Client: A phenylalanine on one strand of my target, a DUF4019 domain-containing protein from Gammaproteobacteria, lies against several side chains of my antibody Fv. What else shapes this interface?

The target sequence is: MKKLILILSLCISSVAWANPMSGSSAAQEWLNIIDAGQYGESWQKAGSFFKSQLSQNKWESILKGIRIPLGKVTSRAELSAKKYSTLPGVPDGKYLVIQFKTEFQNKKSSTETLTLSKNSGQWLPVGYFIN

The starting Fv is: VH: DVQLQESGPSLVKPSQTLSLTCSVTGDSVSSFMWSWIRKFPGNRLEYMGYVVLLVPPEYNPSLKSRISITRDTSKNQYYLDLNSVTTEDTATYYCANLFSGYWGQGTLVTVSA VL: DIVLTQSPATLSVTPGNSVSLSCRASQSVSIFLHWYQQKSHESPRLLIKAATSLESGIPSRFSGSGSGTDFTLSINSVETEDFGMYFCQQSYESPTTFGGGTKLEIK

This is the structural model for those sequences.
Amino acid sequence: MKKLILILSLCISSVAWANPMSGSSAAQEWLNIIDAGQYGESWQKAGSFFKSQLSQNKWESILKGIRIPLGKVTSRAELSAKKYSTLPGVPDGKYLVIQFKTEFQNKKSSTETLTLSKNSGQWLPVGYFIN
Amino acid sequence: DVQLQESGPSLVKPSQTLSLTCSVTGDSVSSFMWSWIRKFPGNRLEYMGYVVLLVPPEYNPSLKSRISITRDTSKNQYYLDLNSVTTEDTATYYCANLFSGYWGQGTLVTVSA
Amino acid sequence: DIVLTQSPATLSVTPGNSVSLSCRASQSVSIFLHWYQQKSHESPRLLIKAATSLESGIPSRFSGSGSGTDFTLSINSVETEDFGMYFCQQSYESPTTFGGGTKLEIK
Repeated sequence: MKKLILILSLCISSVAWANPMSGSSAAQEWLNIIDAGQYGESWQKAGSFFKSQLSQNKWESILKGIRIPLGKVTSRAELSAKKYSTLPGVPDGKYLVIQFKTEFQNKKSSTETLTLSKNSGQWLPVGYFIN
Repeated sequence: DVQLQESGPSLVKPSQTLSLTCSVTGDSVSSFMWSWIRKFPGNRLEYMGYVVLLVPPEYNPSLKSRISITRDTSKNQYYLDLNSVTTEDTATYYCANLFSGYWGQGTLVTVSA
Repeated sequence: DIVLTQSPATLSVTPGNSVSLSCRASQSVSIFLHWYQQKSHESPRLLIKAATSLESGIPSRFSGSGSGTDFTLSINSVETEDFGMYFCQQSYESPTTFGGGTKLEIK
């Protein structure tokens, strides 16, 4: 009888932390849009602060300049996810900064940093950079 | 058209803080990445660091105990502070957007007693 | 840090002739190698991004080639406005680094 394995799985499920994981799910969905080359859609699905700082056309030009030379993503793993109530140069609020270790066809060791804001009531991207 | 212009002192004494301003027109300092680079006598270029909207700044490790790069979106400016300078910090300092390839004209800063 | 070595240090050329400038990286930078021009008393100007991509507004006589560790900037039929300094830059690994430059001068 494998009841002990079910108990461990049930404990993991019962503490699945649905609230902390919603920001990571929003991040993955948004990055999937970018990975598919849908840069205009990534702007349209970003937070209002991001849209107030960058036009759609400028964002598409930036992402083409960054992502095309890198090639396709070959792996991505979350390294960290940290919540903040303050960040420099922006209004106080609820922010989540997620870092990923990402491999691209043309660059095997990169860090993607994605900042999300919960200002609208849901986690929306407001900052993205690849190092 | 995007234009960058450095301003600040041309002479700084050893052990003081070097503070420079980059004024940007034709683009917003909040819109992506903004860098400082310096060129030493003998034409060696050194990347110093950058700021990006809502992403932690990254500094050259050779400088990270002494350097701070900040911005003021209301003035559309970003800044370099380099602490505890020595004569080896004498260089022409450039602000730049390395992604778009726009650079300022540079400002020579001499560190001398 | 990745060291970029440019050669030659100085290149003298008669206008109308073609030249090639070399940039060699101490380790692979894939295609993340960029070329700049800096004329006397001017800001650096981006010519080539990602080894081969000619920037908008740059004359087609400029071209870039290479990947990994060996990169070349070629100028077909050099014009008098082309004289000045040329730098390579890598953006593959932090911190970004620059080459020592090649001075292109009139022969």

Consultant: That residue is Phe129, flanked by a helix and a hydrophobic patch around Val90. Binder residues carry H: or L:, numbered sequentially along each chain; target residues have no prefix. Every structure and outcome here is a computed prediction, with no laboratory measurement behind it.

Client: The first trial is H:L54F/H:V55I. H:Leu54 touches Phe49, Leu87, Val90 and Val126, while H:Val55 touches Thr113 and Phe129.

Consultant: The modelled interface improves, and both substitutions carry forward. H:Phe54 trades Leu87 for Tyr95 and Thr115 packing, keeping the backbone hydrogen bond to Thr115. H:Ile55 adds Gly127 and Tyr128. The larger hydrophobic pair probably fills this surface better.

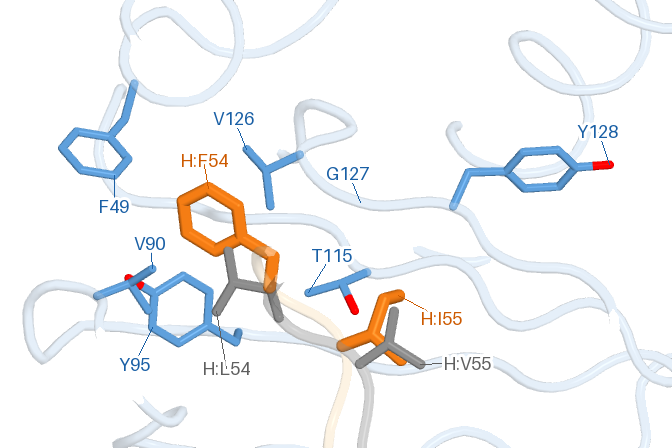
H:L54F/H:V55I near Tyr95 and Tyr128, with old side chains gray, new ones orange and target residues blue. Each close-up shows one of several predicted models, with close polar atoms joined by dashes; the discussion ignores those that don't recur across predictions.

Client: What about H:L53E/H:F54W? H:Leu53 rests on Gln53, and H:Phe54 occupies the Val90 patch.

Consultant: It scores far below the best design so far. H:Glu53 contacts Gly89 instead, and H:Trp54 gains Phe50 and a hydrogen bond to the Val126 backbone but loses Phe49 and Tyr95. Excess bulk or an unpaired charge could be responsible.

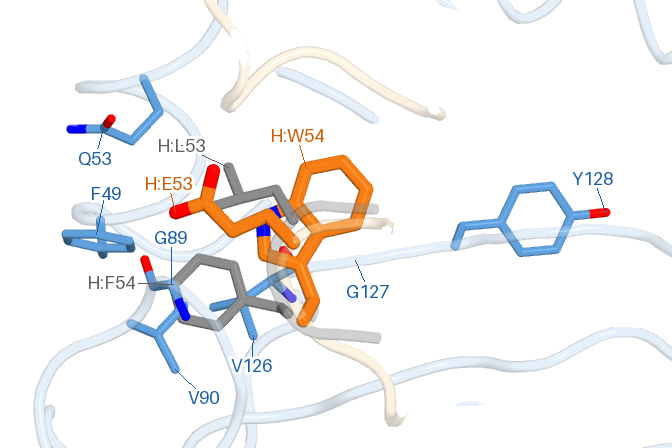
H:L53E/H:F54W with Phe49, Gln53, Gly89 and Val126.

Client: Next is H:F32Q/H:P57D. H:Phe32 lies against Ile62, Ile66 and Phe129, and H:Pro57 against Pro88.

Consultant: The predicted effect is strongly negative. H:Gln32 retains only Ile62, and H:Asp57 finds no stable partner. Both polar replacements give up nonpolar packing, the likely cost.

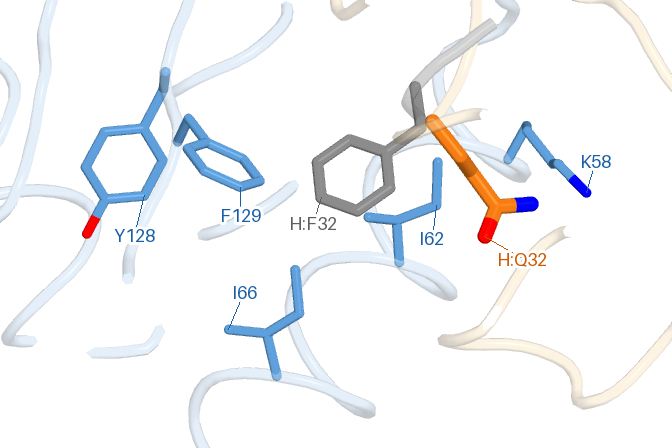
H:F32Q with Ile62, Ile66 and Phe129.

Client: And H:S31M/H:V52F? H:Ser31 grazes Leu54 and Lys58, while H:Val52 meets Phe129.

Consultant: That ranks much worse. H:Met31 packs against Phe50, Gln53 and Leu54, and H:Phe52 adds Tyr128, but H:Phe32 loses Ile66 and Phe129. The added bulk may displace that ring.

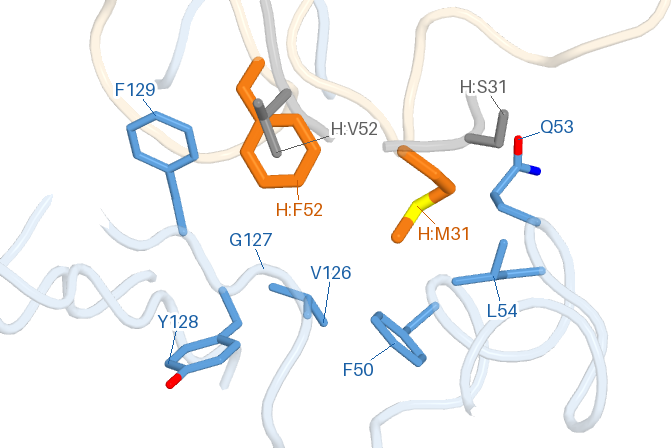
H:S31M/H:V52F with Phe50, Gln53, Tyr128 and Phe129.

Client: Consider H:F32E/H:I55V. H:Phe32 bridges the helix and Phe129; H:Ile55 covers Thr113 and Gly127 through Phe129.

Consultant: The modelled interface deteriorates sharply. H:Glu32 keeps only Ile62 and H:Val55 only Thr113. Both let go of Phe129, and a carboxylate presumably suits these hydrophobic surroundings poorly.

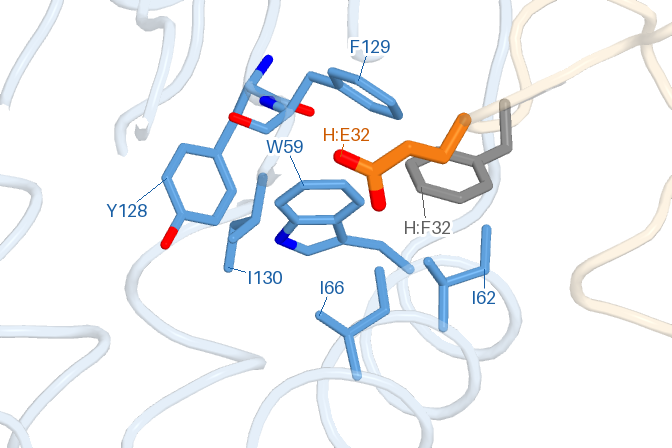
H:F32E with Ile62, Ile66 and Phe129.

Client: How does H:F54Y/H:I55S fare? The old pair covers the Val90 patch and the adjoining strands.

Consultant: It underperforms badly in silico. H:Tyr54 preserves the ring's contacts, whereas H:Ser55 holds only Phe129. Lost strand packing is a plausible cause, though burying the tyrosine hydroxyl might also hurt.

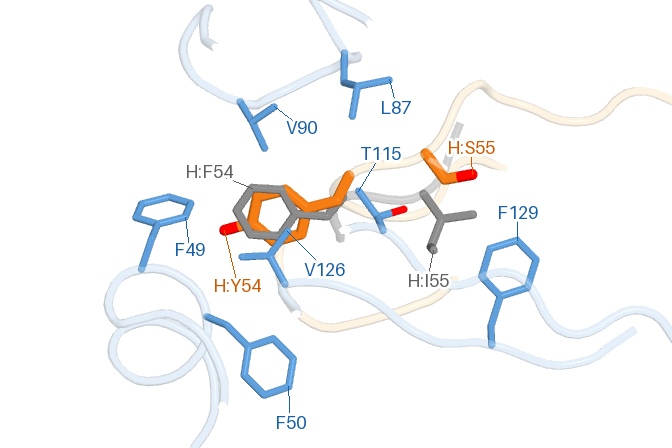
H:F54Y/H:I55S with Phe49, Val90 and Phe129.

Client: Then comes H:D27F/L:Y92N. H:Asp27 forms a salt bridge with Lys58; L:Tyr92 lies against Lys107, with a backbone hydrogen bond to it.

Consultant: This scores well below the best design so far. H:Phe27 touches Lys58 without pairing its charge, and L:Asn92 only brushes the Lys107 loop. The binder shifts and H:Phe32 loses Phe129, perhaps because both peripheral anchors go together.

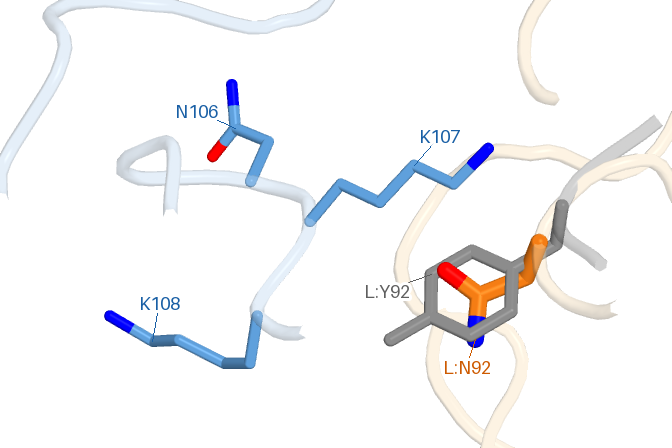
L:Y92N with Asn106, Lys107 and Lys108.

Client: What happens with H:F32Y/H:M33E? Both old residues touch Phe129, and H:Phe32 also meets Ile62 and Ile66.

Consultant: The predicted effect is positive, making this the best design so far. H:Tyr32 keeps that packing and hydrogen-bonds to the Ile130 backbone, while H:Glu33 stays on Phe129. The new bond may explain the gain, but neither substitution is tested alone.

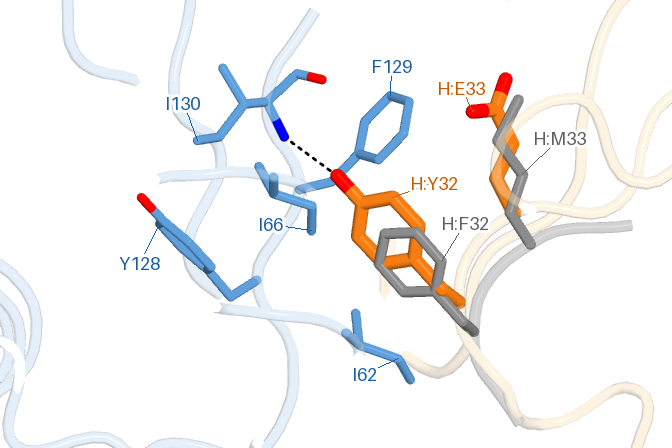
H:F32Y/H:M33E with Ile62, Ile66, Phe129 and Ile130.

Client: Now take H:Y32N/H:F54V. H:Tyr32 links the helix to Phe129 and Ile130, and H:Phe54 reaches across the patch to Tyr95.

Consultant: It ranks far worse. H:Asn32 touches only Ile62, and H:Val54 loses Tyr95. These smaller side chains probably leave both spaces underfilled.

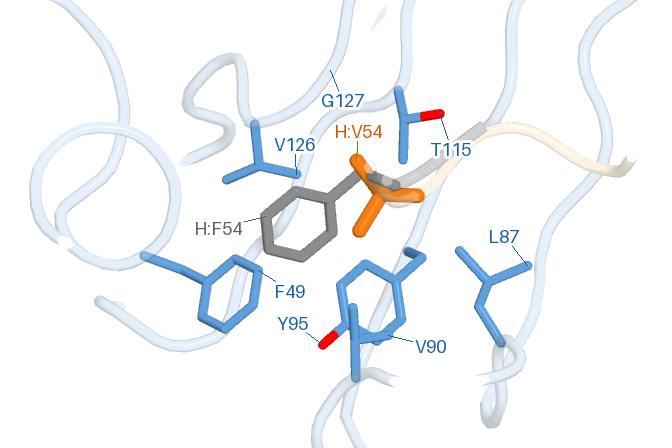
H:F54V with Phe49, Val90, Tyr95 and Val126.

Client: And H:E33F/H:I55Y? Both old residues contact Phe129, with H:Ile55 also on Thr113, Gly127 and Tyr128.

Consultant: The predicted effect is heavily negative. H:Phe33 stays on Phe129, but H:Tyr55 leaves Gly127 through Phe129, reaching Val97 and hydrogen-bonding to Gln99. H:Tyr32 loses its Ile130 bond, suggesting the extra rings disturb the fit.

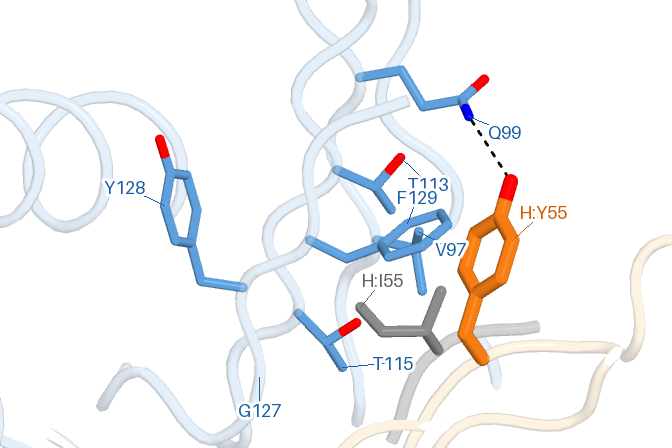
H:I55Y with Val97, Gln99, Thr113 and Phe129.

Client: What of H:V52I/H:F54V? H:Val52 touches Phe129, and H:Phe54 sits among Phe49, Val90, Tyr95, Thr115 and Val126.

Consultant: The pair scores far below the best design so far. Both replacements keep the same partners, so contacts alone don't explain it. Valine may fill the patch too loosely, or isoleucine may crowd Phe129.

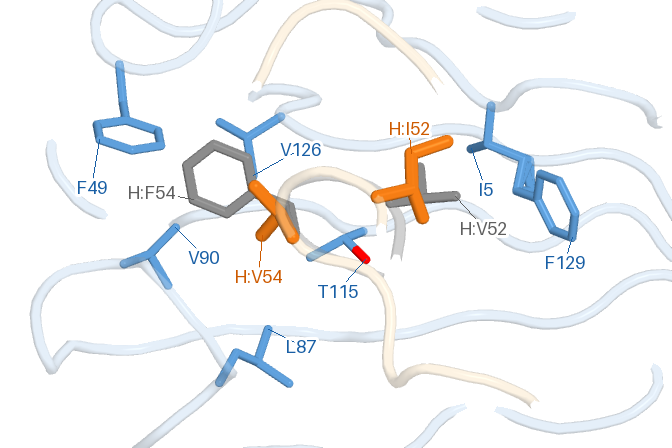
H:V52I/H:F54V with Phe49, Val90 and Phe129.

Client: Next is H:E33K/H:I55E. H:Glu33 rests on Phe129, and H:Ile55 lies along that strand and Thr113.

Consultant: The modelled interface deteriorates greatly. H:Lys33 hydrogen-bonds to Asn131 and the Ile130 backbone, while H:Tyr32 loses its own Ile130 bond. H:Glu55 retains only Phe129, and its charge is probably a poor replacement for isoleucine's packing.

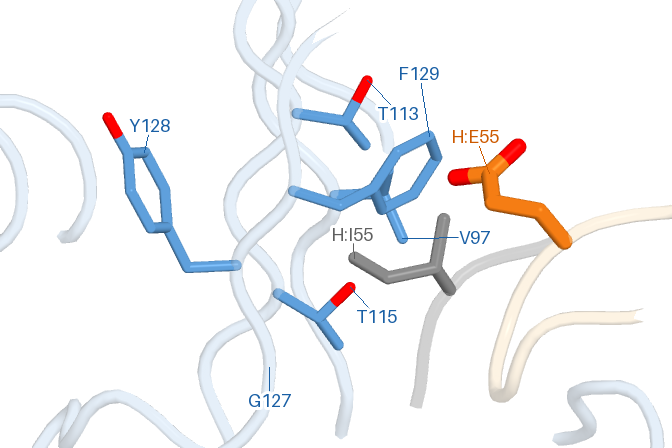
H:I55E with Thr113, Gly127, Tyr128 and Phe129.

Client: How about H:F54L/H:I55V? This restores the starting residues where H:Phe54 and H:Ile55 cover the patch and strands.

Consultant: It ranks worse. H:Leu54 trades Thr115 packing for Leu87, H:Val55 keeps isoleucine's partners, and H:Pro56 loses Leu87. With contacts so similar, the larger pair's advantage is probably snugness.

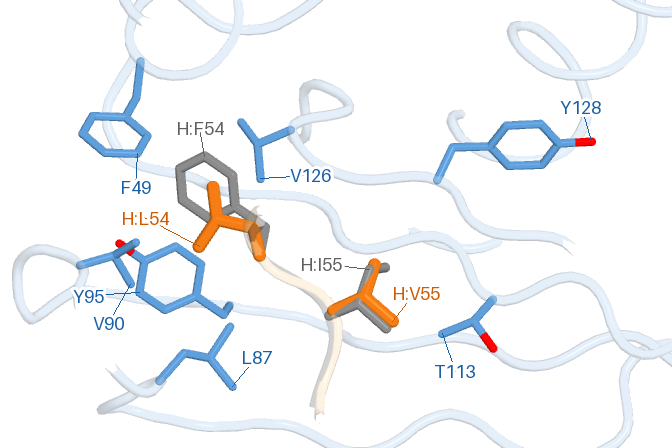
H:F54L/H:I55V with Val90, Tyr95, Thr113 and Tyr128.

Client: And H:S30T/L:Y92G? H:Ser30 packs against and hydrogen-bonds to Gln53; L:Tyr92 holds Lys107 through packing and a backbone hydrogen bond.

Consultant: It outperforms the best design so far in silico, and both substitutions stay. H:Thr30 still touches Gln53 and bonds to its backbone, while L:Gly92 only skims Lys107 and Ser109. The contacts offer no clear reason for the gain, but the tyrosine appears dispensable here.

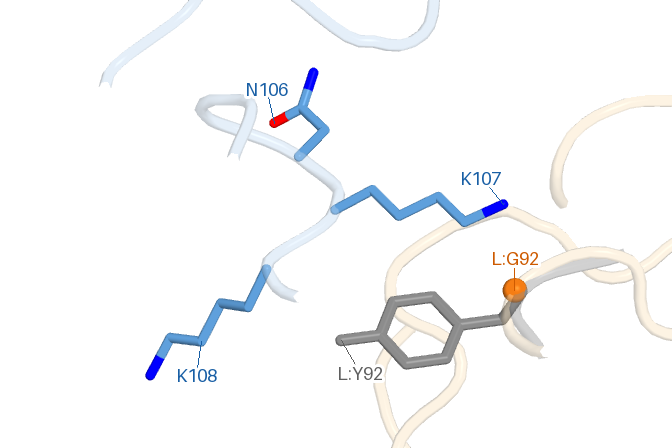
L:Y92G with Asn106, Lys107 and Lys108.

Client: Which design is best overall?

Consultant: That one, combining H:S30T/H:F32Y/H:M33E/H:L54F/H:V55I/L:Y92G. It ranks far better than the start, with a confidently predicted interface.

Its sequence is: VH: DVQLQESGPSLVKPSQTLSLTCSVTGDSVTSYEWSWIRKFPGNRLEYMGYVVLFIPPEYNPSLKSRISITRDTSKNQYYLDLNSVTTEDTATYYCANLFSGYWGQGTLVTVSA VL: DIVLTQSPATLSVTPGNSVSLSCRASQSVSIFLHWYQQKSHESPRLLIKAATSLESGIPSRFSGSGSGTDFTLSINSVETEDFGMYFCQQSGESPTTFGGGTKLEIK

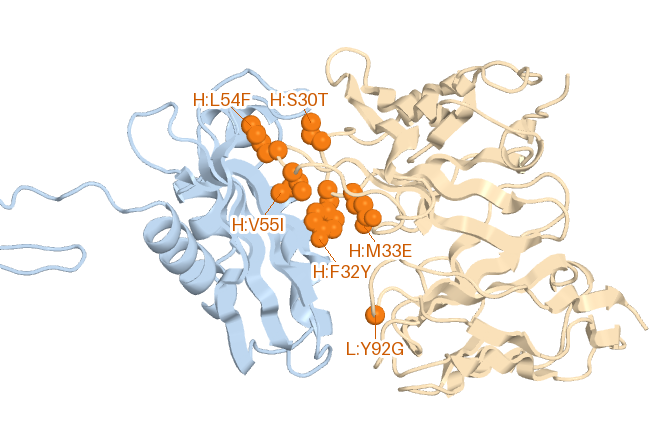
The final complex, with the target pale blue, the binder pale orange and side chains differing from the start as orange spheres.

Client: So what does this target want?

Consultant: The predictions favor an aromatic ring at H:32 spanning Ile62, Ile66 and Phe129, preferably a tyrosine that reaches the Ile130 backbone. They favor H:Phe54 in the Val90 patch, H:Ile55 along the strand, and a compact H:Val52 with H:Glu33 beside Phe129. Around that core, the best design keeps H:Asp27 paired with Lys58, H:Thr30 on Gln53, H:Phe99 on the helix and L:Phe32 against Pro69 and Leu70, with just glycine at L:92.

They disfavor nonaromatic polar residues at H:32, valine or extra bulk at H:54, larger side chains at H:52, and small, charged or aromatic replacements at H:55. Because substitutions come in pairs, each individual preference is an inference. New hydrogen bonds do not rescue the designs that give up core packing.